Designing a minibinder against a DUF1566 domain-containing protein

The binder covers a surface rich in aromatic and other nonpolar side chains, with a serine and several arginines among them. This surface belongs to the target, a DUF1566 domain-containing protein from Pseudomonadota, and the 68-residue binder lays two helices across it, joined by a loop.

Target sequence: MQIGEIRETLIVARRHWNDTGVDMVAGGSYHIVNTGSWWDLFIRTDADGYDSVLSQRLFETQRRVPQAKWFAAIGTIGENDTTAFVIGRELRWSASESGRLFAYANDVYGFYFNNFGRITMRIERIR

Starting binder: MREERLEELEAIIAEFRRRLRRHPRAREEYEEENPDEEEAEDWDEAQERATEAFDEAVERYLERILAQ

Co-folded model of the target and the binder:
């Protein structure tokens, strides 16, 4: 991705890994914006996600990123959860390593069947 | 303890049942925002599977309460 380039892609709530088509460059700085809403079956939310309701407390420790909200937009470098970082609705972020940006809604791995909709992710390389 | 945890479990079950009653309304809101999506059968299947996952979680929680 060249400096000053902008790309947009859809992040589908039901997919465990959304390939953004963006190759991050180590040391590069990026501005990432997520717009729209997606659905955790009964619950509509934006990319910042939402706090557990009572019954969801049974599953909080099983989220792919346990410390992040339900349905927070998450980024990774490659299909590798150890690289996970929280994007939310907007993030200015510097890549510490090179690789393909993937994204997903923060959920339990086995529960993606109940996710609906998609958000739009806009990625700009600043440096 | 055991009584407090059982009361907590009852509240969890009641909250999940309330969410199930809202499911038809949530589905309608989704379809209004996404009129081109063909996901009606997916919603019914998702609700069934979510209920099964919840029932299993309730059973595990109850087992922990009774093992105290």
């Amino acid at each position: 991705m060249q400096i000053g380039e902008i790309r947009e892609t859809l992040i589908v709530a039901r997919r465990h890994w959304n390939d953004t088509g963006v190759d991050m460059v180590a040391g590069g700085s990026y501005h990432i914006v997520n717009t729209g809403s997606w659905w955790d079956l009964f619950i509509r939310t934006d990319a910042d996600g939402y706090d557990s309701v009572l019954s969801q407390r049974l599953f909080e420790t099983q989220r792919r990123v346990p410390q992040a909200k339900w349905f927070a937009a998450i980024g990774t470098i490659g299909e590798n959860d150890t690289t996970a970082f929280v994007i939310g609705r907007e993030l200015r972020w510097s890549a510490s390593e090179s690789g393909r940006l993937f994204a997903y809604a923060n959920d339990v791995y086995g529960f993606y069947f109940n996710n609906f909709g998609r958000i739009t992710m806009r990625i700009e390389r600043i440096r | 303890m055991r009584e407090e945890r059982l009361e907590e479990l009852e509240a969890i079950i009641a909250e999940f049942r309330r969410r199930l009653r809202r499911h038809p309304r949530a589905r309608e809101e989704y379809e209004e925002e996404n009129p081109d999506e063909e996901e009606a059968e997916d919603w019914d299947e998702a609700q069934e599977r979510a209920t099964e996952a919840f029932d299993e979680a309730v059973e595990r929680y109850l087992e922990r309460i009774l093992a105290q």

Plausible as they are, the structures and binding effects described here are computed, not measured. Each mutant is compared with the parent sequence, the best design so far, and every swap is in the binder.

What happens with phenylalanine in place of Ala11, methionine in place of Glu15 and tyrosine in place of Glu29, all in the first helix?

Prediction: The mutant greatly underperforms in silico and is dropped. In the parent sequence, Glu15 hydrogen-bonds to the backbone and side chain of target Ser55, Glu29 rests on target Trp39, and Ala11 grazes target Leu54. Methionine probably forfeits those hydrogen bonds, but no reliable bound structure emerges to show which swap matters.

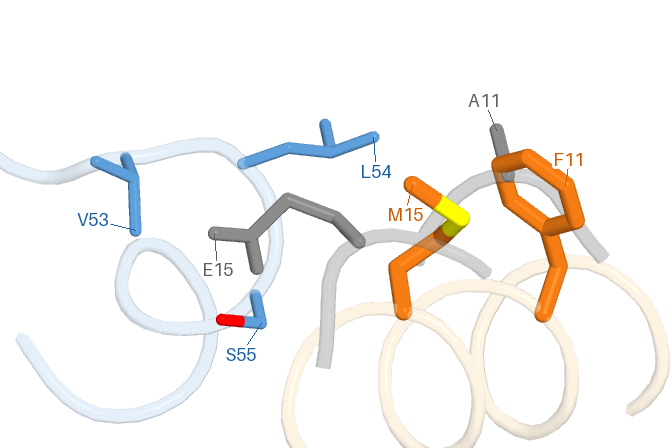
Methionine in place of Glu15 and phenylalanine in place of Ala11, with old side chains gray, new ones orange, and target Val53, Leu54 and Ser55 blue. Only one of the repeated predictions is pictured each time, with dashes for its possible hydrogen bonds; the description keeps to bonds found in a majority of the models.

How does tyrosine in place of Asn34, in the loop, fare?

Prediction: Computed binding is about the same, and the parent sequence stays. Asn34 only brushes target Trp39, whereas tyrosine lies against target Gly117 and Arg118 and hydrogen-bonds to the target backbone at Ser37 and Arg118. Binder Glu8 meanwhile loses its salt bridge to target Arg57. New contacts need not add up to a net benefit.

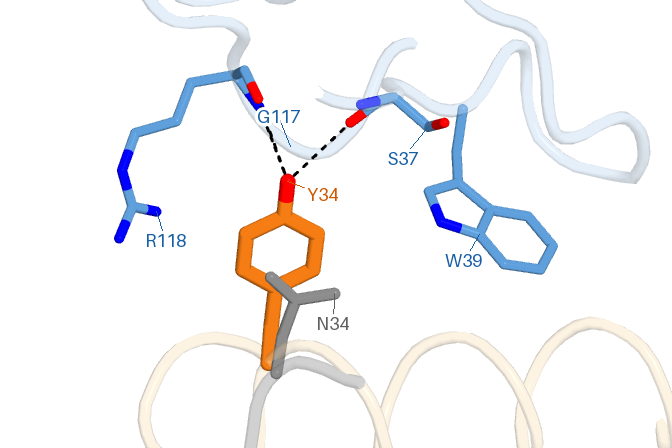
Tyrosine in place of Asn34, with target Ser37, Trp39, Gly117 and Arg118.

What follows from valine in place of His23, in the first helix?

Prediction: This is a far better predicted binder, and it becomes the parent sequence. Histidine meets target Phe42, while valine touches both that ring and target Leu41. Binder Phe16 now reaches the same ring. A compact, nonpolar side chain seems to suit this greasy target loop better than a polar imidazole.

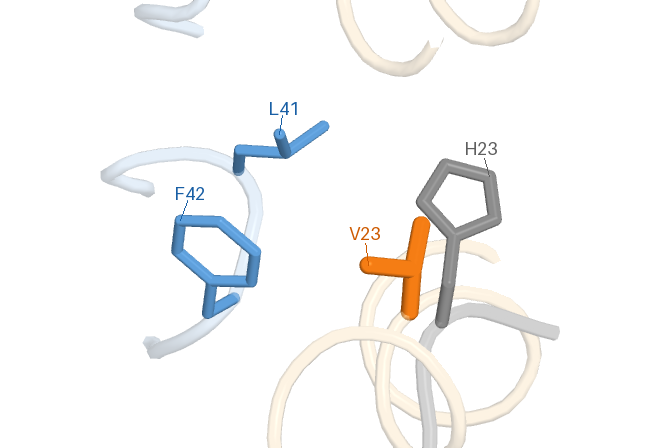
Valine in place of His23, with target Leu41 and Phe42.

What about arginine in place of Tyr30 in the first helix, with valine in place of Ala50 and methionine in place of Ala57 in the second?

Prediction: A large predicted loss rules these swaps out. Tyr30 lies on target Trp39, Phe116 and Gly117, a patch that may be unfriendly to a charge. Ala50 sits near target Leu41 and Phe113, and Ala57 against target Leu58 and Phe59, where bigger side chains could crowd. These remain guesses, since the mutant cannot be placed with confidence.

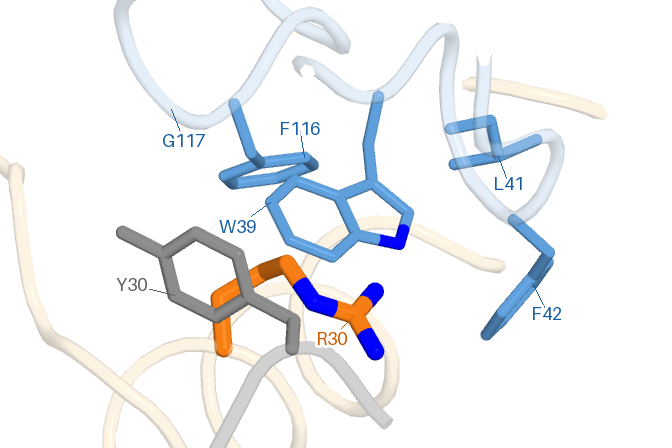
Arginine in place of Tyr30, with target Trp39, Leu41, Phe42, Phe116 and Gly117.

How does the first helix take aspartate in place of Glu8, leucine in place of Ile12 and tyrosine in place of Phe16?

Prediction: Modelled binding is much weaker, and nothing is kept. Glu8 pairs with target Arg57, Ile12 nestles against target Leu54, Ser55 and Leu58, and Phe16 touches target Phe42 and Ser55. Each swap is chemically conservative, yet together they leave the binder's position uncertain, and none can be singled out.

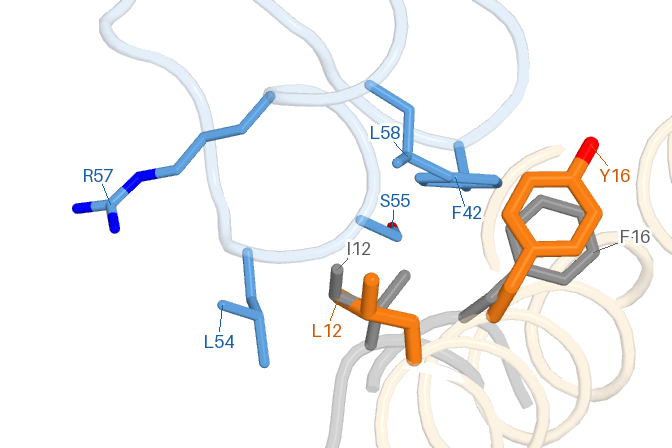
Leucine in place of Ile12 and tyrosine in place of Phe16, with target Phe42, Leu54, Ser55, Arg57 and Leu58.

What does phenylalanine in place of Trp43 do in the second helix?

Prediction: The swap is predicted to destabilize the complex severely, so tryptophan stays. Phenylalanine still meets target Leu41 and Phe116 but misses target Trp39, and binder Val23 loses its contact with that leucine. The larger indole probably spans this hydrophobic cluster in a way a single ring cannot.

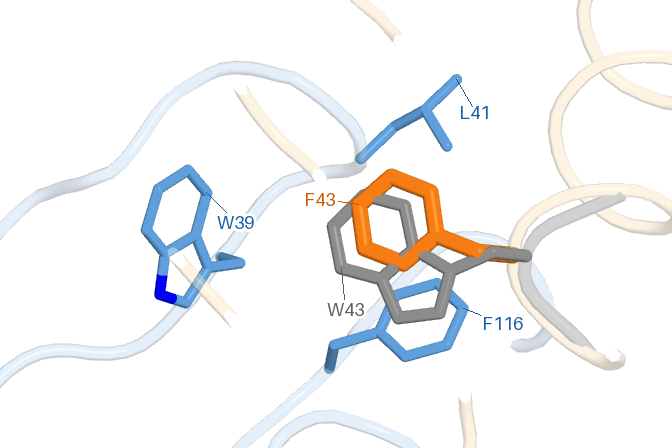
Phenylalanine in place of Trp43, with target Trp39, Leu41 and Phe116.

What comes of aspartate in place of both Glu15 in the first helix and Glu37 in the loop, plus alanine in place of Val58 in the second helix?

Prediction: The mutant outperforms in silico, and all three swaps carry forward. In the parent sequence, Glu15 hydrogen-bonds to the backbone of target Ser55. Asp15 keeps that bond and adds others to the serine's hydroxyl and the backbone of target Leu54. Binder positions 37 and 58 remain marginal, so a better fit of the shorter carboxylate at 15 is a plausible cause, though no mutant isolates it.

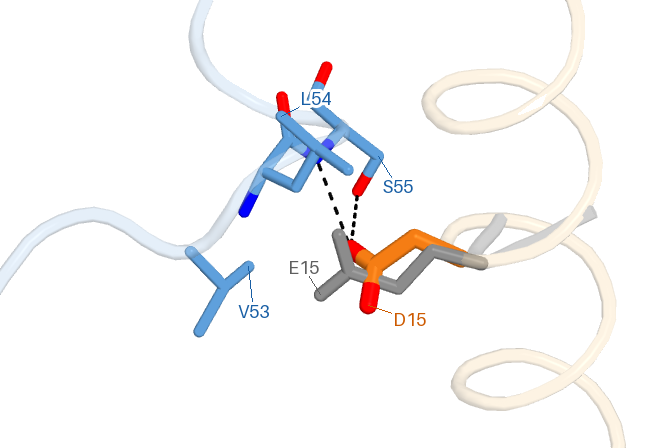
Aspartate in place of Glu15, with target Val53, Leu54 and Ser55.

How do phenylalanine in place of Arg19 and methionine in place of Tyr30, in the first helix, combine with serine in place of Asp42, in the second?

Prediction: They make a far poorer predicted binder and are discarded. Phe19 picks up target Ile43 but lacks arginine's hydrogen bond to target Ser55. Met30 keeps target Trp39 and Phe116 while losing Gly117, and Ser42 trades a salt bridge with target Arg14 for a hydrogen bond. Any of these changes may contribute.

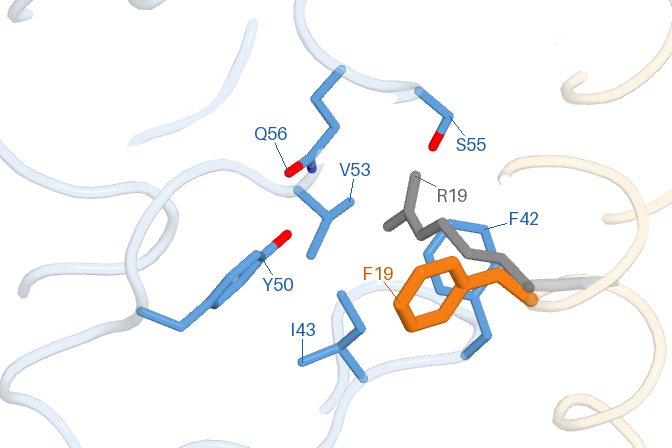
Phenylalanine in place of Arg19, with target Phe42, Ile43, Val53, Ser55 and Gln56.

What is the effect of tryptophan in place of Phe16, in the first helix?

Prediction: Computed binding is weaker, and phenylalanine is retained. Either ring touches target Phe42 and Ser55, but with tryptophan present, binder Arg19 loses its hydrogen bond to that serine and its contact with target Gln56. The extra bulk may disturb a neighbour without finding a new partner.

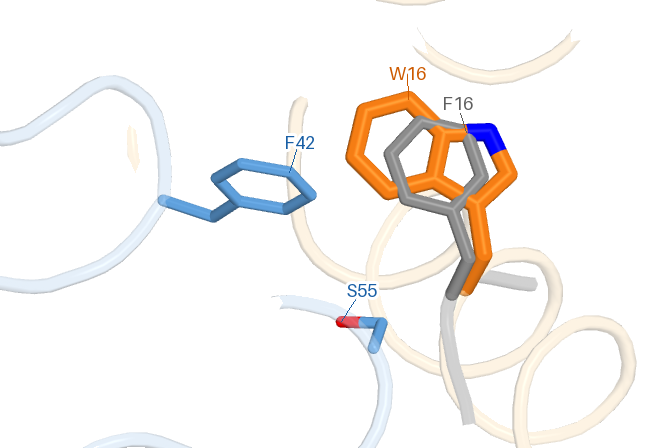
Tryptophan in place of Phe16, with target Phe42 and Ser55.

Across both helices, what results from leucine in place of Asp15, isoleucine in place of Arg19, tryptophan in place of Ala50 and valine in place of Tyr61?

Prediction: The predicted loss is large, and the parent sequence stands. Nonpolar side chains cannot reproduce the hydrogen bonds of Asp15 and Arg19 to target Ser55. Tryptophan may be crowded near target Leu41, and valine may fall short of target Leu58, which Tyr61 touches. No trustworthy arrangement of the complex is available to check these ideas.

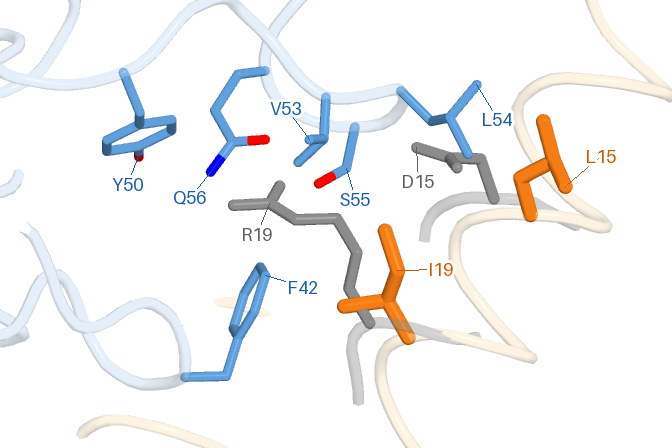
Isoleucine in place of Arg19 and leucine in place of Asp15, with target Phe42, Val53, Leu54, Ser55 and Gln56.

How does the binder respond to asparagine in place of Tyr30, tyrosine in place of Glu33 and leucine in place of Tyr61?

Prediction: It underperforms badly in silico, and the swaps are set aside. Asparagine offers little to replace Tyr30's ring against target Trp39 and Phe116, and tyrosine cannot form Glu33's salt bridge with target Arg44. Tyr61's contact with target Leu58 may also suffer, although the new contacts are too uncertain to read.

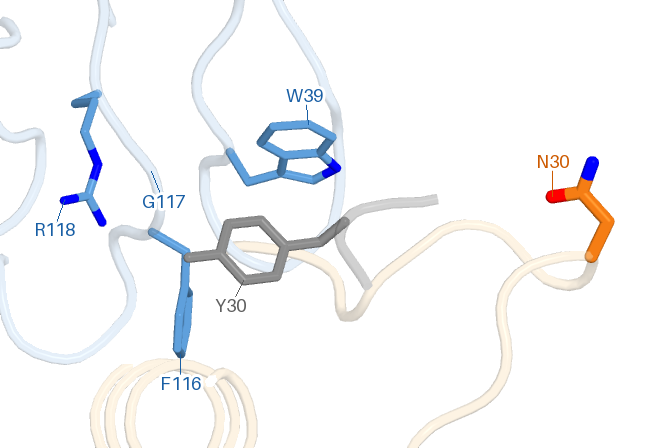
Asparagine in place of Tyr30, overlaid on the parent sequence's pose, with target Trp39, Phe116, Gly117 and Arg118.

What happens with lysine in place of Arg22, phenylalanine in place of Glu29, lysine in place of Glu33 and valine in place of Ala53?

Prediction: Together they are predicted to destabilize the complex greatly, and none is adopted. In the first helix, Arg22 and Glu29 hardly reach the target, but Lys33 reverses a charge that pairs with target Arg44. In the second, valine adds bulk where Ala53 meets target Phe111. Repulsion and crowding are both possible, with no dependable structure to decide between them.

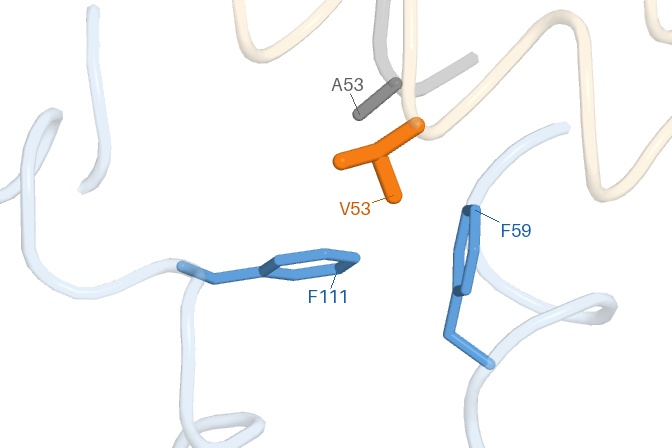
Valine in place of Ala53, with target Phe59 and Phe111.

What about threonine in place of Leu20, in the first helix?

Prediction: Modelled binding is far weaker, so the parent sequence is unchanged. Leucine leans on target Phe42, whereas threonine makes no lasting contact. Binder Phe16 also loses that ring, and binder Glu8 and Ile12 stop packing against target Arg57. In this sequence, the smaller, more polar side chain may leave target Phe42 poorly covered.

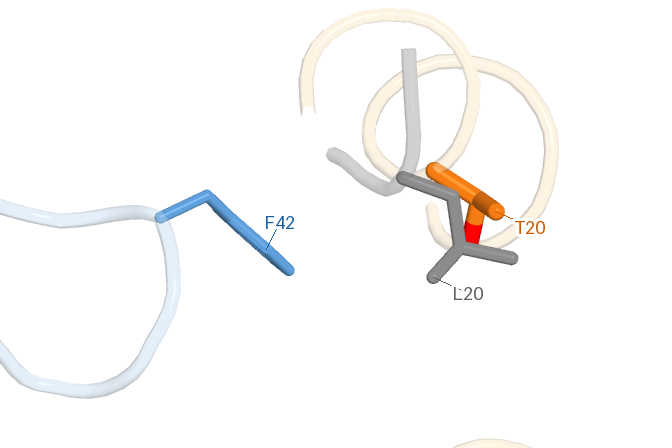
Threonine in place of Leu20, with target Phe42.

How does a mutant fare with phenylalanine in place of Asp15, leucine in place of Arg22, lysine in place of Arg49 and isoleucine in place of Tyr61?

Prediction: It is a much poorer predicted binder and goes no further. Arg22 skims target Phe42, Arg49 lies on target Phe113, and Tyr61 on target Leu58. Phenylalanine cannot make Asp15's hydrogen bonds to target Leu54 and Ser55, which is a reasonable suspect, but the swaps come together and the bound geometry is unresolved.

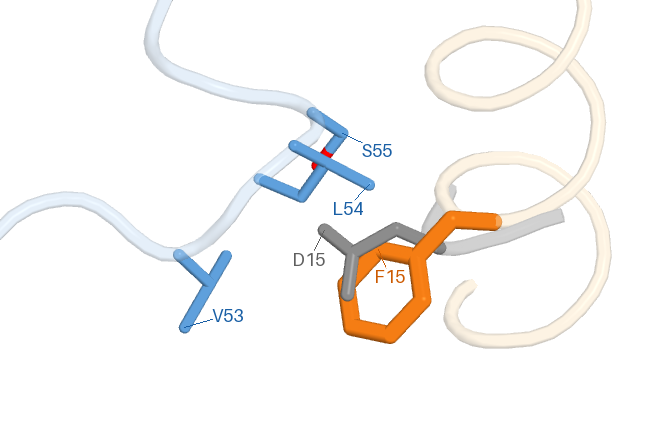
Phenylalanine in place of Asp15, with target Val53, Leu54 and Ser55.

What follows from leucine in place of Ile12, threonine in place of Leu20, leucine in place of Arg22 and phenylalanine in place of Tyr30, all in the first helix?

Prediction: The result is a predicted gain, giving a new parent sequence. Leu12 keeps target Leu54 and Leu58 but gives up Ser55 and Arg57. Phe30 holds tyrosine's contacts with target Trp39, Phe116 and Gly117, suggesting that the hydroxyl is dispensable. Thr20 again leaves target Phe42, but Leu22 now settles on that ring, which arginine only skimmed. This may explain why threonine is tolerated here, although the credit belongs to the combination.

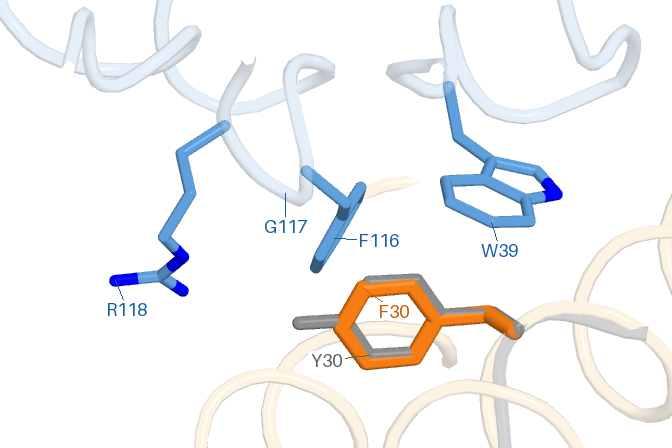
Phenylalanine in place of Tyr30, with target Trp39, Phe116, Gly117 and Arg118.

What is the effect of isoleucine in place of Leu12, tryptophan in place of Phe16 and tyrosine in place of Asn34?

Prediction: The mutant underperforms in silico and is not kept. Ile12 adds target Ser55, Trp16 adds target Phe42, and Tyr34 lies closer to target Trp39 than asparagine does. However, binder Leu22 loses target Phe42, and binder Asp15 loses target Val53. Tryptophan may again be unsettling nearby contacts, though it is not the only swap.

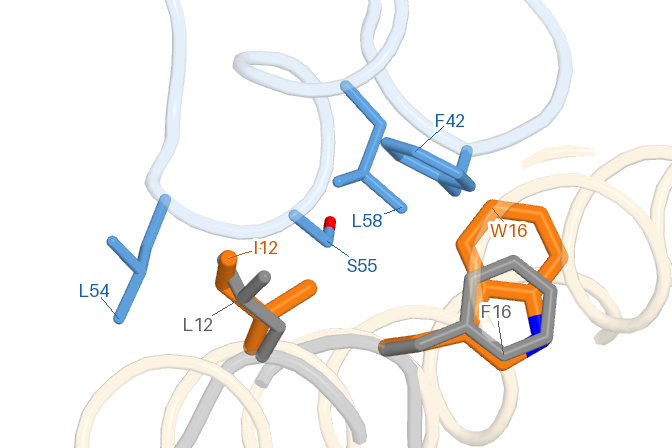
Isoleucine in place of Leu12 and tryptophan in place of Phe16, with target Phe42, Leu54, Ser55 and Leu58.

What does glutamine in place of Arg5 do, early in the first helix?

Prediction: Computed binding is essentially unchanged, and arginine stays. Neither side chain touches the target consistently. Binder Asp15 loses its contact with target Val53, apparently at little cost.

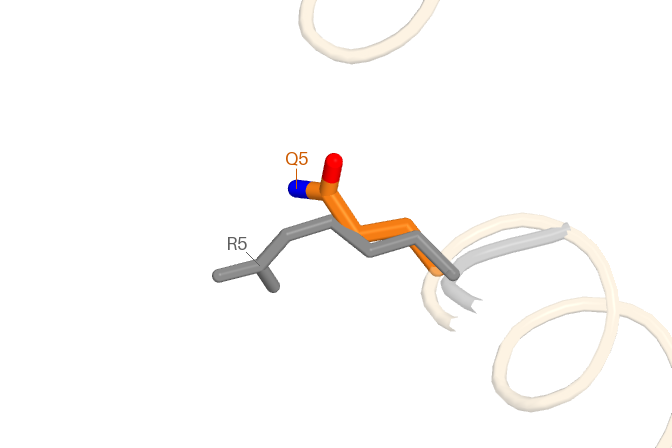
Glutamine in place of Arg5, with no target residue near enough to draw.

How does valine in place of Glu39, in the second helix, fare?

Prediction: This is a predicted loss, so glutamate remains. Glu39 lies against target Arg14 and Phe116, hydrogen-bonds to the backbone of target Gly117 and forms a salt bridge with target Arg118. Valine retains only the phenylalanine contact, and binder Trp43 loses a hydrogen bond to the backbone of target Leu41. Both reach and negative charge probably help beside these arginines.

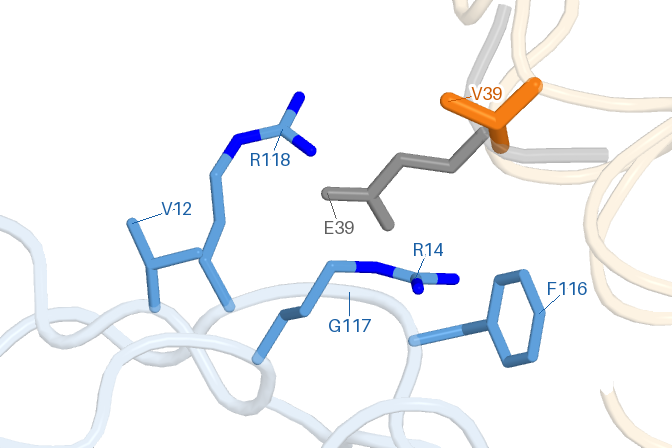
Valine in place of Glu39, with target Val12, Arg14, Phe116, Gly117 and Arg118.

The best design overall differs from the start by carrying Leu12, Asp15, Thr20, Leu22, Val23, Phe30, Asp37 and Ala58. Its predicted binding is far stronger, and its interface is modelled with confidence.

Final binder: MREERLEELEALIADFRRRTRLVPRAREEFEEENPDDEEAEDWDEAQERATEAFDEAAERYLERILAQ

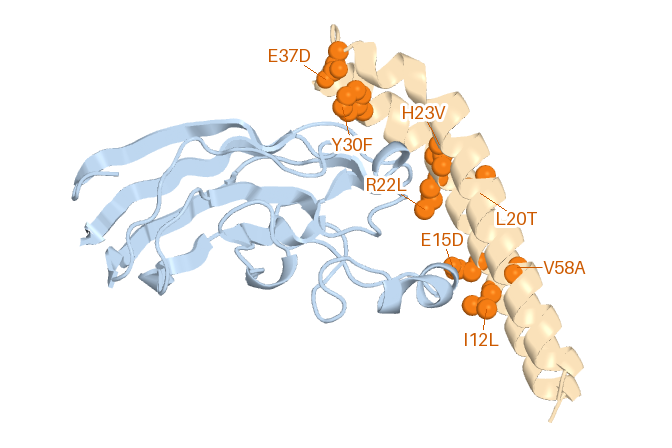
The final complex, with the target pale blue, the binder pale orange and side chains that differ from the start as orange spheres.

Against this target, the predictions favor nonpolar cover for its Trp39, Leu41, Phe42 and Phe116. The clearest evidence is for valine at binder position 23 and tryptophan at 43, each isolated by a single swap. Phenylalanine or tyrosine at 30 and a leucine at 20 or 22 appear to complete that cover. Binder Leu12, Phe54 and Tyr61 gather around target Leu58, while alanines at 46, 53 and 57 sit close against the target's aromatic rings.

The predictions also favor well-placed acids: aspartate at binder position 15 to hydrogen-bond with target Leu54 and Ser55, and binder Glu33, Asp37, Glu39 and Asp42 to pair with target Arg44, Arg118 and Arg14. They disfavor tryptophan at binder position 16, phenylalanine at 43 and valine at 39. Nonpolar residues at 15 or 19, a nonaromatic residue at 30 and removal of the acid at 33 also look worth avoiding, although that evidence comes only from mutants with several swaps.